Side-chain replacements in a minibinder against a DUF4298 protein

The target was a DUF4298 domain-containing protein from Chloroflexota.

Target sequence: MLKVQIKEEYADILDPLQESVDEALHRYALEKVQTRILELEQRAQDWEERYGCSYDLFAYRTATDEEYVKQLDASAATQQWEGDLISWEFDTEALREWRRHLQKLLIK

Starting binder: SEEEFVKKAGEMMEEIAKEAKNLTLEELEVKSEEEKVEFRQLIFASGLDIELGMAYYKAFVFFLKGLIEKKKQ

The predicted pose of the binder on its target:
Amino acid sequence: MLKVQIKEEYADILDPLQESVDEALHRYALEKVQTRILELEQRAQDWEERYGCSYDLFAYRTATDEEYVKQLDASAATQQWEGDLISWEFDTEALREWRRHLQKLLIK
Amino acid sequence: SEEEFVKKAGEMMEEIAKEAKNLTLEELEVKSEEEKVEFRQLIFASGLDIELGMAYYKAFVFFLKGLIEKKKQ
């Protein structure tokens, strides 16, 4: 259990104090997690629109399909695909992590 | 904080570089995938914003690729 100090002026406003603080923190954490998930979902959608497939398929094709890689290299719109693959991997795993946080906040 | 993240990330990279000298190419490739997971967890635990975390992760992945390419030489 973590301990934090709260200014005395809040104690008069937040009565009963413990329950009020717990509710405020829970609401703030939910808002933050939901905002982060929405941002990552939009980023995932943008990747799918750019490459026309899921992350899993993109990662598989770029690892195994030489003709696909040649097509990506040949276009100015997709020649940055290796950096994009890394960025897309990060976004995919971040989305999983933040969804896990949401599940924890919803479990009593 | 970002300062604590940078210190821990640097220590992690130094240790990986040391260990890489004693690993085969195949062992280093497996190690690299494991270290990517650990680095992402360090980013998430450090509370970095998404764009900054992504930038650090990309740099780390290129660091690992550099180690692998050196091993192939």
């Amino acid at each position: 259990m973590l301990k934090v100090q709260i200014k005395e002026e809040y104690a008069d406003i937040l009565d009963p104090l413990q329950e009020s603080v717990d509710e405020a923190l829970h609401r703030y954490a939910l808002e933050k997690v939901q905002t982060r998930i929405l941002e990552l979902e939009q980023r995932a959608q943008d990747w799918e629109e750019r490459y026309g497939c899921s992350y899993d398929l993109f990662a598989y094709r770029t690892a195994t399909d030489e003709e696909y890689v040649k097509q990506l290299d040949a276009s100015a719109a997709t020649q940055q695909w290796e950096g994009d693959l890394i960025s897309w991997e990060f976004d995919t795993e971040a989305l999983r992590e933040w969804r896990r946080h949401l599940q924890k906040l919803l479990i009593k | 904080s970002e300062e604590e993240f940078v210190k821990k990330a640097g220590e992690m990279m130094e240790e990986i570089a040391k260990e890489a000298k004693n690993l085969t190419l195949e062992e280093l490739e497996v190690k690299s995938e494991e270290e990517k997971v650990e680095f992402r967890q360090l980013i998430f635990a450090s509370g970095l914003d998404i764009e900054l975390g992504m930038a650090y992760y990309k740099a780390f992945v290129f660091f690992l690729k550099g180690l692998i390419e050196k091993k192939k030489q």

Nothing was measured in the laboratory; all structures and effects on binding are a model's predictions.

Variant 1. After R40->Q in the binder's second helix, the predicted interface was far less stable. The arginine had rested against target F90 and E93, whereas the glutamine variant could not be placed reliably on the target. A long, positive side chain plausibly suited this aromatic and acidic patch better than a shorter, neutral one. The starting design remained the current lead.

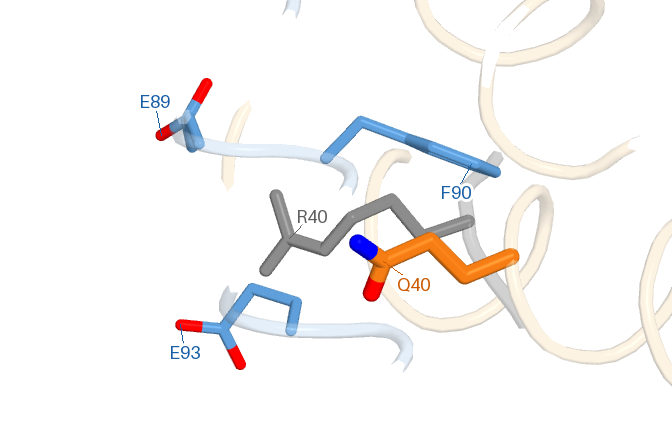
R40->Q overlaid on the earlier pose near target E89, F90 and E93, with the old side chain gray, the new one orange and target residues blue. Throughout, dashed lines are the polar contacts of just the one model drawn; the discussion ignores those that don't recur across predictions.

Variant 2. With F63->G in the third helix, the binder was predicted to bind better. Neither phenylalanine nor glycine kept any lasting contact with the target, so the contacts did not explain the gain. This variant became the current lead.

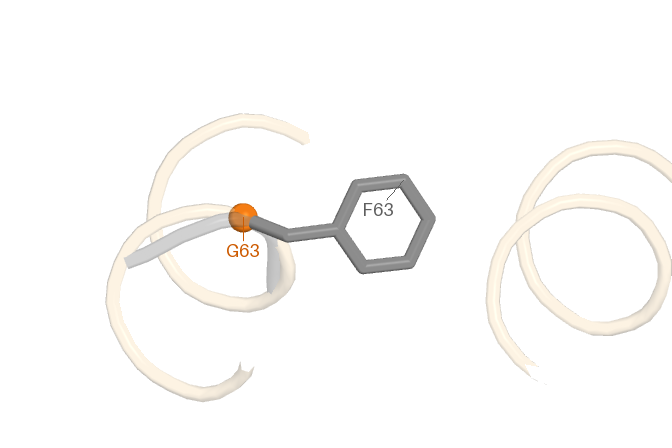
F63->G, with no target residue near enough to be drawn.

Variant 3. Introduced into the current lead, K36->Q severely impaired predicted binding. This second-helix lysine had formed a salt bridge with target E89, which the glutamine only grazed. Binder M54 picked up a contact with target R43, but that apparently could not make up for the lost charge pair. We kept the lysine.

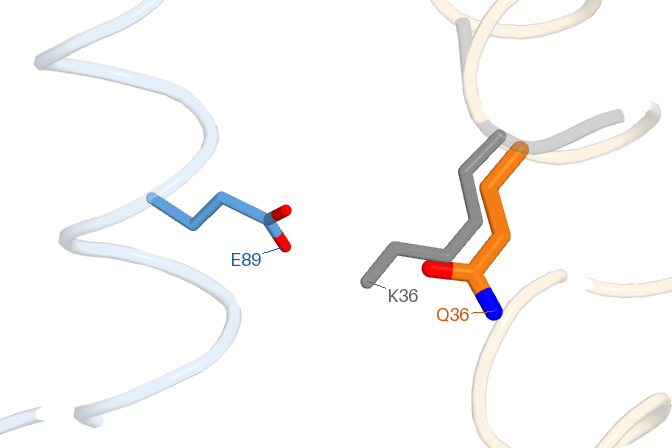
K36->Q beside target E89.

Variant 4. When the binder took on I43->V/Y57->L, its modelled engagement with the target fell sharply. I43, in the second helix, had leaned on target F90. Y57, in the third, had covered target I86, E89 and F90 and hydrogen-bonded to E89. Both replacements were smaller, and leucine cannot make that bond. No dependable complex emerged, so we could not divide the blame, and neither was kept.

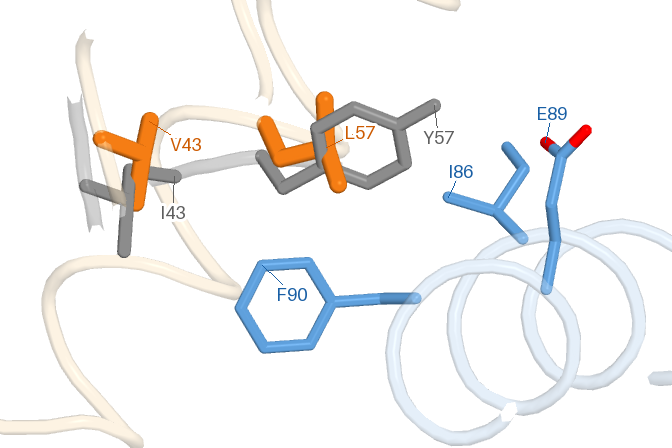
I43->V/Y57->L with target I86, E89 and F90.

Variant 5. For F44->W in the second helix, the computed verdict on binding was strongly unfavorable. The phenylalanine had lain against target F90, E93, A94 and E97. With the larger ring in this particular background, the binder's position became uncertain, leaving no trustworthy contacts to explain the loss. The current lead stood.

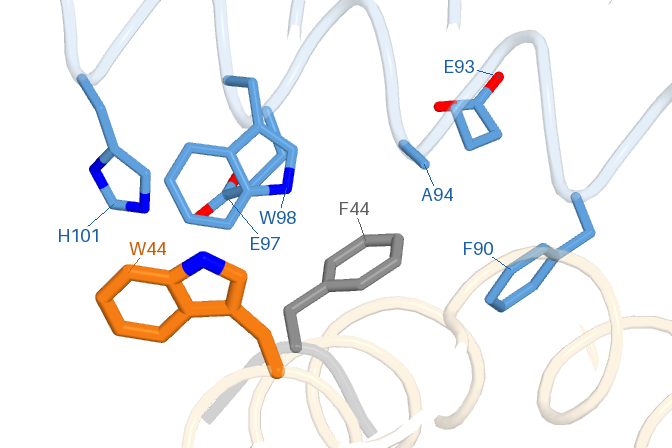
F44->W overlaid on the earlier pose, among target F90, E93, A94, E97, W98 and H101.

Variant 6. After M54->S in the third helix, the interface was predicted to be more stable. Methionine had touched target S87 and F90, while serine touched only F90. Less contact hardly explains a gain, although a small, polar side chain may have fitted more easily beside the target's polar R43, S87 and D91. M54->S joined F63->G in the current lead.

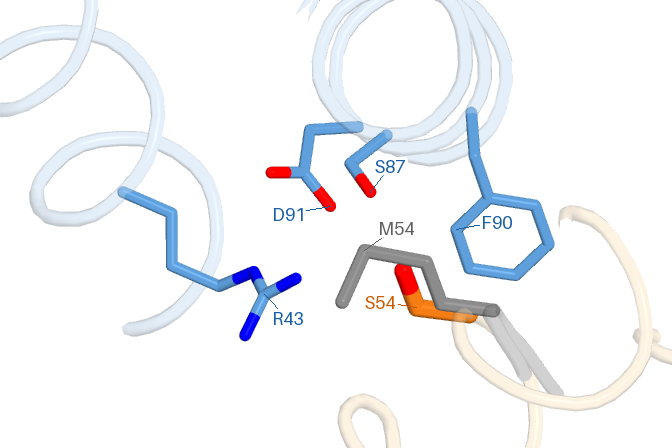
M54->S near target R43, S87, F90 and D91.

Variant 7. The F62->L variant was expected to bind about as well as the current lead. In the third helix, F62 had spanned target E82, G83 and I86. Leucine retained just I86, and binder R40 slipped off target F90. Hydrophobic contact with I86 thus seemed sufficient here, but with no gain, the phenylalanine stayed.

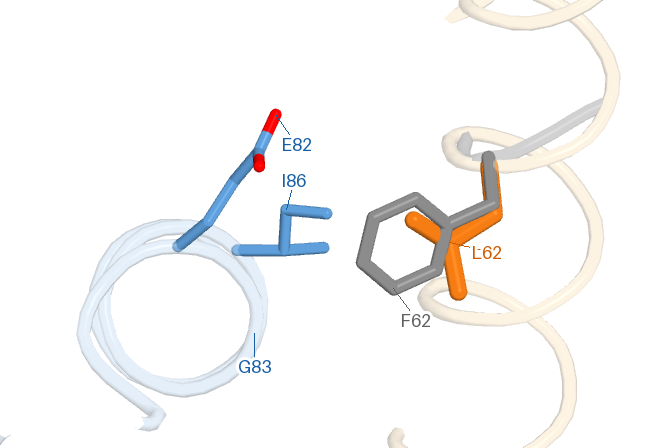
F62->L facing target E82, G83 and I86.

Variant 8. Introduced together, F44->W/A59->E improved predicted binding. F44 had contacted target F90, A94 and E97. Tryptophan held on to F90 and A94, reached target R36 and W98, and hydrogen-bonded to E97, as its ring NH allows. Position 59, in the third helix, stayed clear of the target before and after. Elsewhere, binder R40 gained a salt bridge to target E97, binder S54 gained a hydrogen bond to target R43, and binder K65 traded its salt bridge with target E82 for contact with I86. Since tryptophan had fared badly in variant 5, its value presumably depended on S54, E59 or both. The pair entered the current lead, with neither earning sole credit.

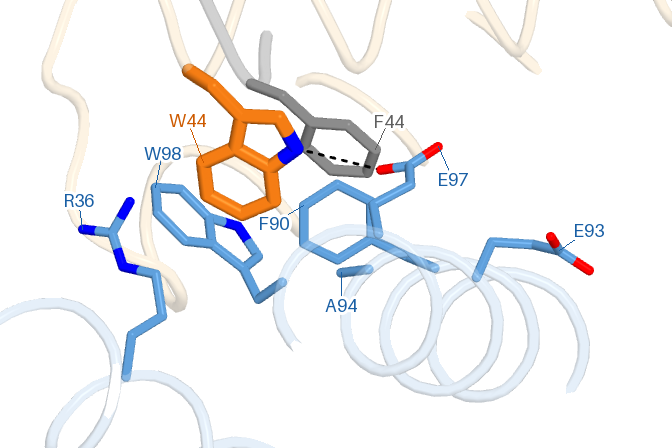
F44->W among target R36, F90, E93, A94, E97 and W98.

Variant 9. With R40->K/Y57->L, the binder's predicted engagement was greatly weakened. Lysine still lay against target F90 and E93, but formed salt bridges with E89 and E93 in place of arginine's with E97. Leucine kept target I86 and F90 but lost tyrosine's packing and hydrogen bond with E89. Binder W44 also left target R36 and W98. New polar links, from binder S54 to target S87 and binder K65 to target E82, evidently did not compensate. Either replacement could have been responsible, and both were dropped.

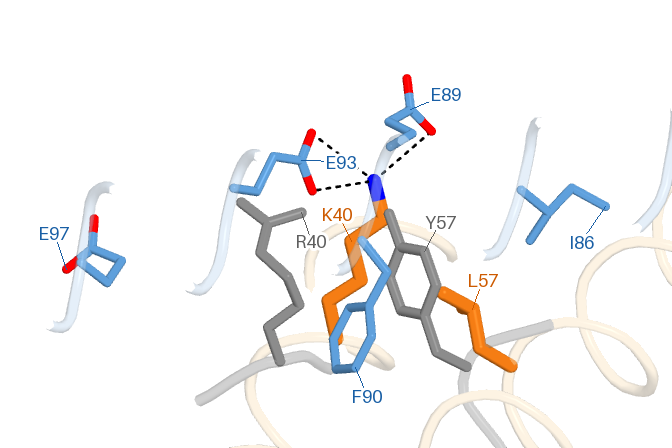
R40->K/Y57->L with target I86, E89, F90, E93 and E97.

Variant 10. For I50->S/S54->N, both in the third helix, the predicted effect on binding was unfavorable. I50 had nestled among target R36, E39, L40 and R43, whereas serine merely brushed R43 and F90. Asparagine exchanged S54's hydrogen bond to target R43 for bonds to S87, including its backbone, and to D91. Binder W44 shifted from target R36 and F90 toward E93 and E97, and binder R40 lost its salt bridge. The new hydrogen bonds probably did not repay the lost hydrophobic packing, though neither replacement was tested alone. The current lead held.

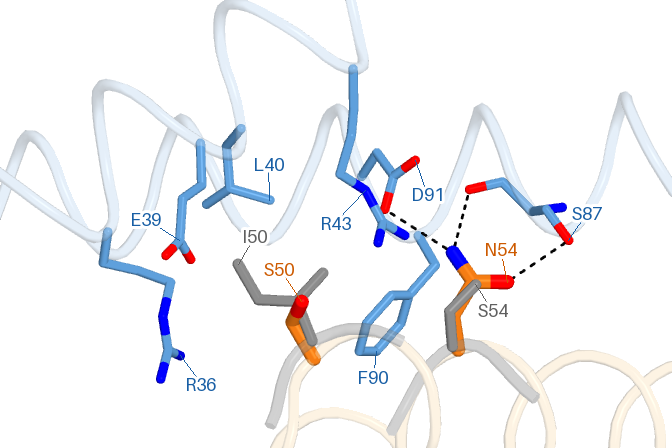
I50->S/S54->N with target R36, E39, L40, R43, S87, F90 and D91.

Variant 11. After I43->A/E51->Q, the modelled interface was less stable. Alanine still met target F90, with less hydrophobic surface to offer, and third-helix position 51 only skimmed target R43 either way. The clearer changes were indirect: binder R40 lost its salt bridge to target E97, W44 left target R36, and S54 switched its hydrogen bond from target R43 to S87. I43 may have helped seat these neighbors, but we could not exclude an effect of Q51. Neither replacement was retained.

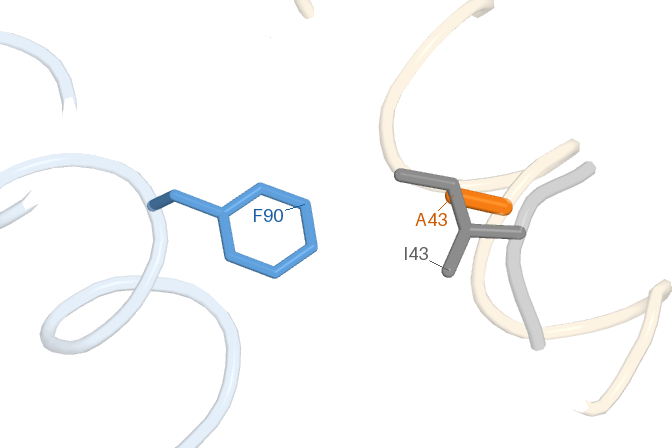
I43->A beside target F90.

Variant 12. The W44->D/I50->M variant was predicted to bind far worse. Aspartate made no persistent contact where tryptophan had spanned the target from R36 to W98, and its negative charge was presumably unwelcome near target E93 and E97. Methionine kept target R36 and L40 but lost isoleucine's contacts with E39 and R43. The links from binder R40 to target E97 and binder S54 to target R43 also disappeared. Losing the ring was a likely cause, though not an isolated one, and the current lead was unchanged.

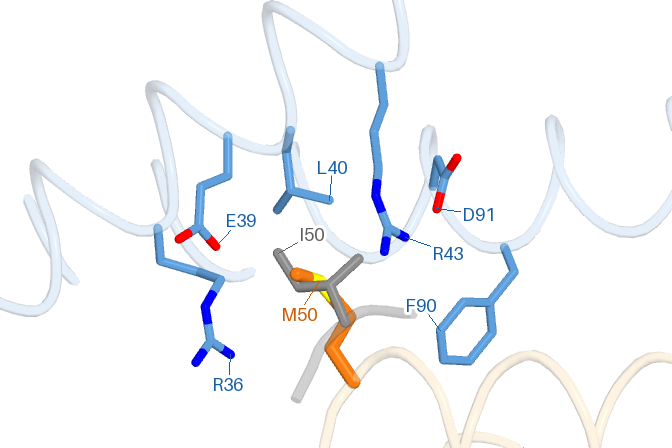
I50->M near target R36, E39, L40, R43, F90 and D91.

Variant 13. On its own, R40->H impaired predicted binding. Histidine preserved the contacts with target F90 and E93 and added A94, and binder E33 no longer sat close to the like-charged target E89. But the salt bridge to target E97 was gone. As with glutamine, the result suggested that this site preferred a long, positive side chain to a shorter, largely neutral one. We kept the arginine.

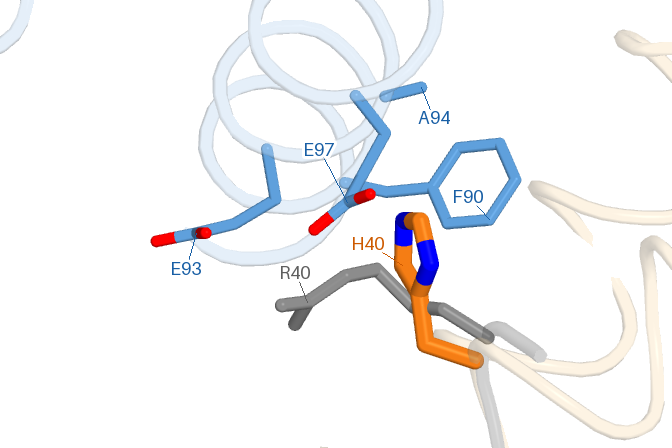
R40->H with target F90, E93, A94 and E97.

Variant 14. Once the binder carried K36->E/K58->I, its expected engagement dropped steeply. K36 had paired with target E89, and K58, in the third helix, had lain along target G83 and I86. The variant yielded no credible binding arrangement. A glutamate facing E89 would be repelled, consistent with variant 3, but the isoleucine's share remained unknown. Both lysines stayed.

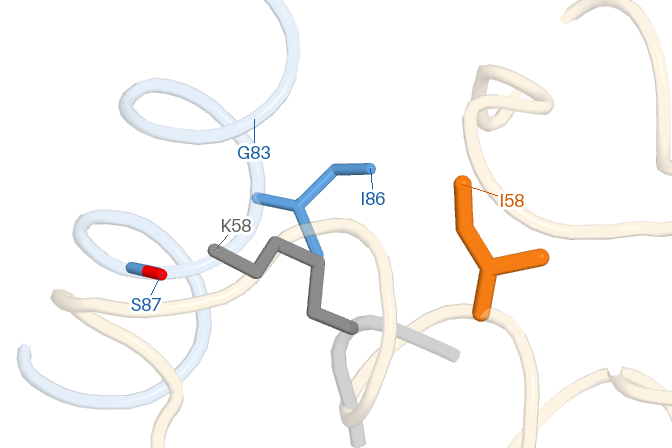
K58->I overlaid on the earlier pose, near target G83, I86 and S87.

Variant 15. For Y57->F, the prediction for binding was strongly unfavorable. Tyrosine had pressed against target I86, E89 and F90, and without its hydroxyl the binder could no longer be positioned with confidence. Because the ring remained, this pointed to the hydrogen bond with E89, which both leucine variants also could not make. The current lead kept its tyrosine.

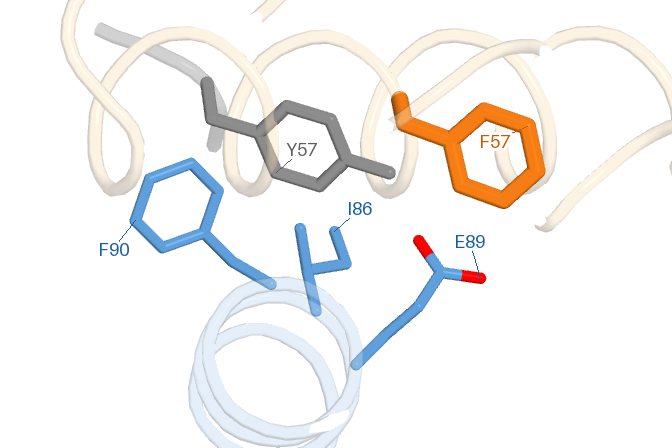
Y57->F overlaid on the earlier pose, against target I86, E89 and F90.

Variant 16. After I43->M/D49->M, the computed interface was much less stable. I43 had abutted target F90, while D49, in the loop between the second and third helices, had no sustained target contact. The variant's placement was unreliable, so the cause stayed open. Methionine may have fitted poorly against F90, or losing the aspartate may have disturbed the loop. Neither was carried forward.

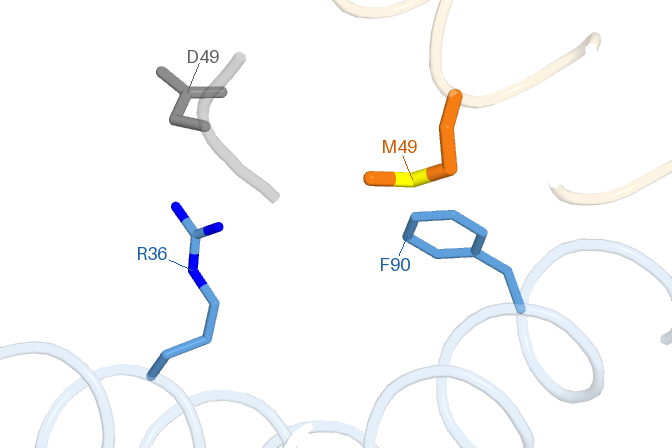
D49->M overlaid on the earlier pose, with target R36 and F90.

The best design was therefore variant 8, carrying F44->W/M54->S/A59->E/F63->G. It was predicted to bind far better than the start, through a confidently modelled interface.

Final binder: SEEEFVKKAGEMMEEIAKEAKNLTLEELEVKSEEEKVEFRQLIWASGLDIELGSAYYKEFVFGLKGLIEKKKQ

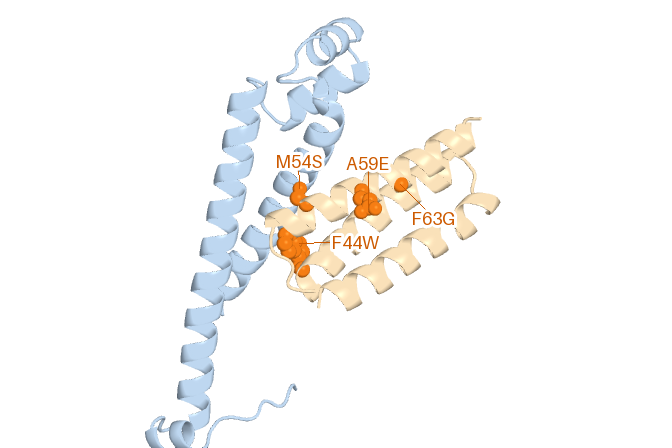
The final complex, with the target pale blue, the binder pale orange and the side chains that differ from the start as orange spheres.

What did this target want? The predictions favored hydrophobic packing around its F90 and I86, bordered by partners for its glutamates. The clearest preferences, each from a single replacement, were binder K36 for a salt bridge with target E89, Y57 for a ring and a hydroxyl reaching the same glutamate, and R40 for length and positive charge near target E93 and E97.

Paired replacements suggested, less directly, keeping binder I43 against target F90 and I50 in the patch around target L40. Position 54 favored small, polar serine over methionine. Position 44 suited an aromatic ring, with tryptophan favored only alongside S54 and E59. Binder K58, V61, F62 and K65 surrounded target I86, where leucine could stand in for F62, and G63 helped for reasons the contacts did not reveal.

The predictions argued against removing the positive charges at binder positions 36 and 40, dropping the hydroxyl at 57, or putting acids opposite the target's glutamates. They also disfavored variants that gave up hydrophobic bulk at 43, 44 or 50, even when new hydrogen bonds appeared.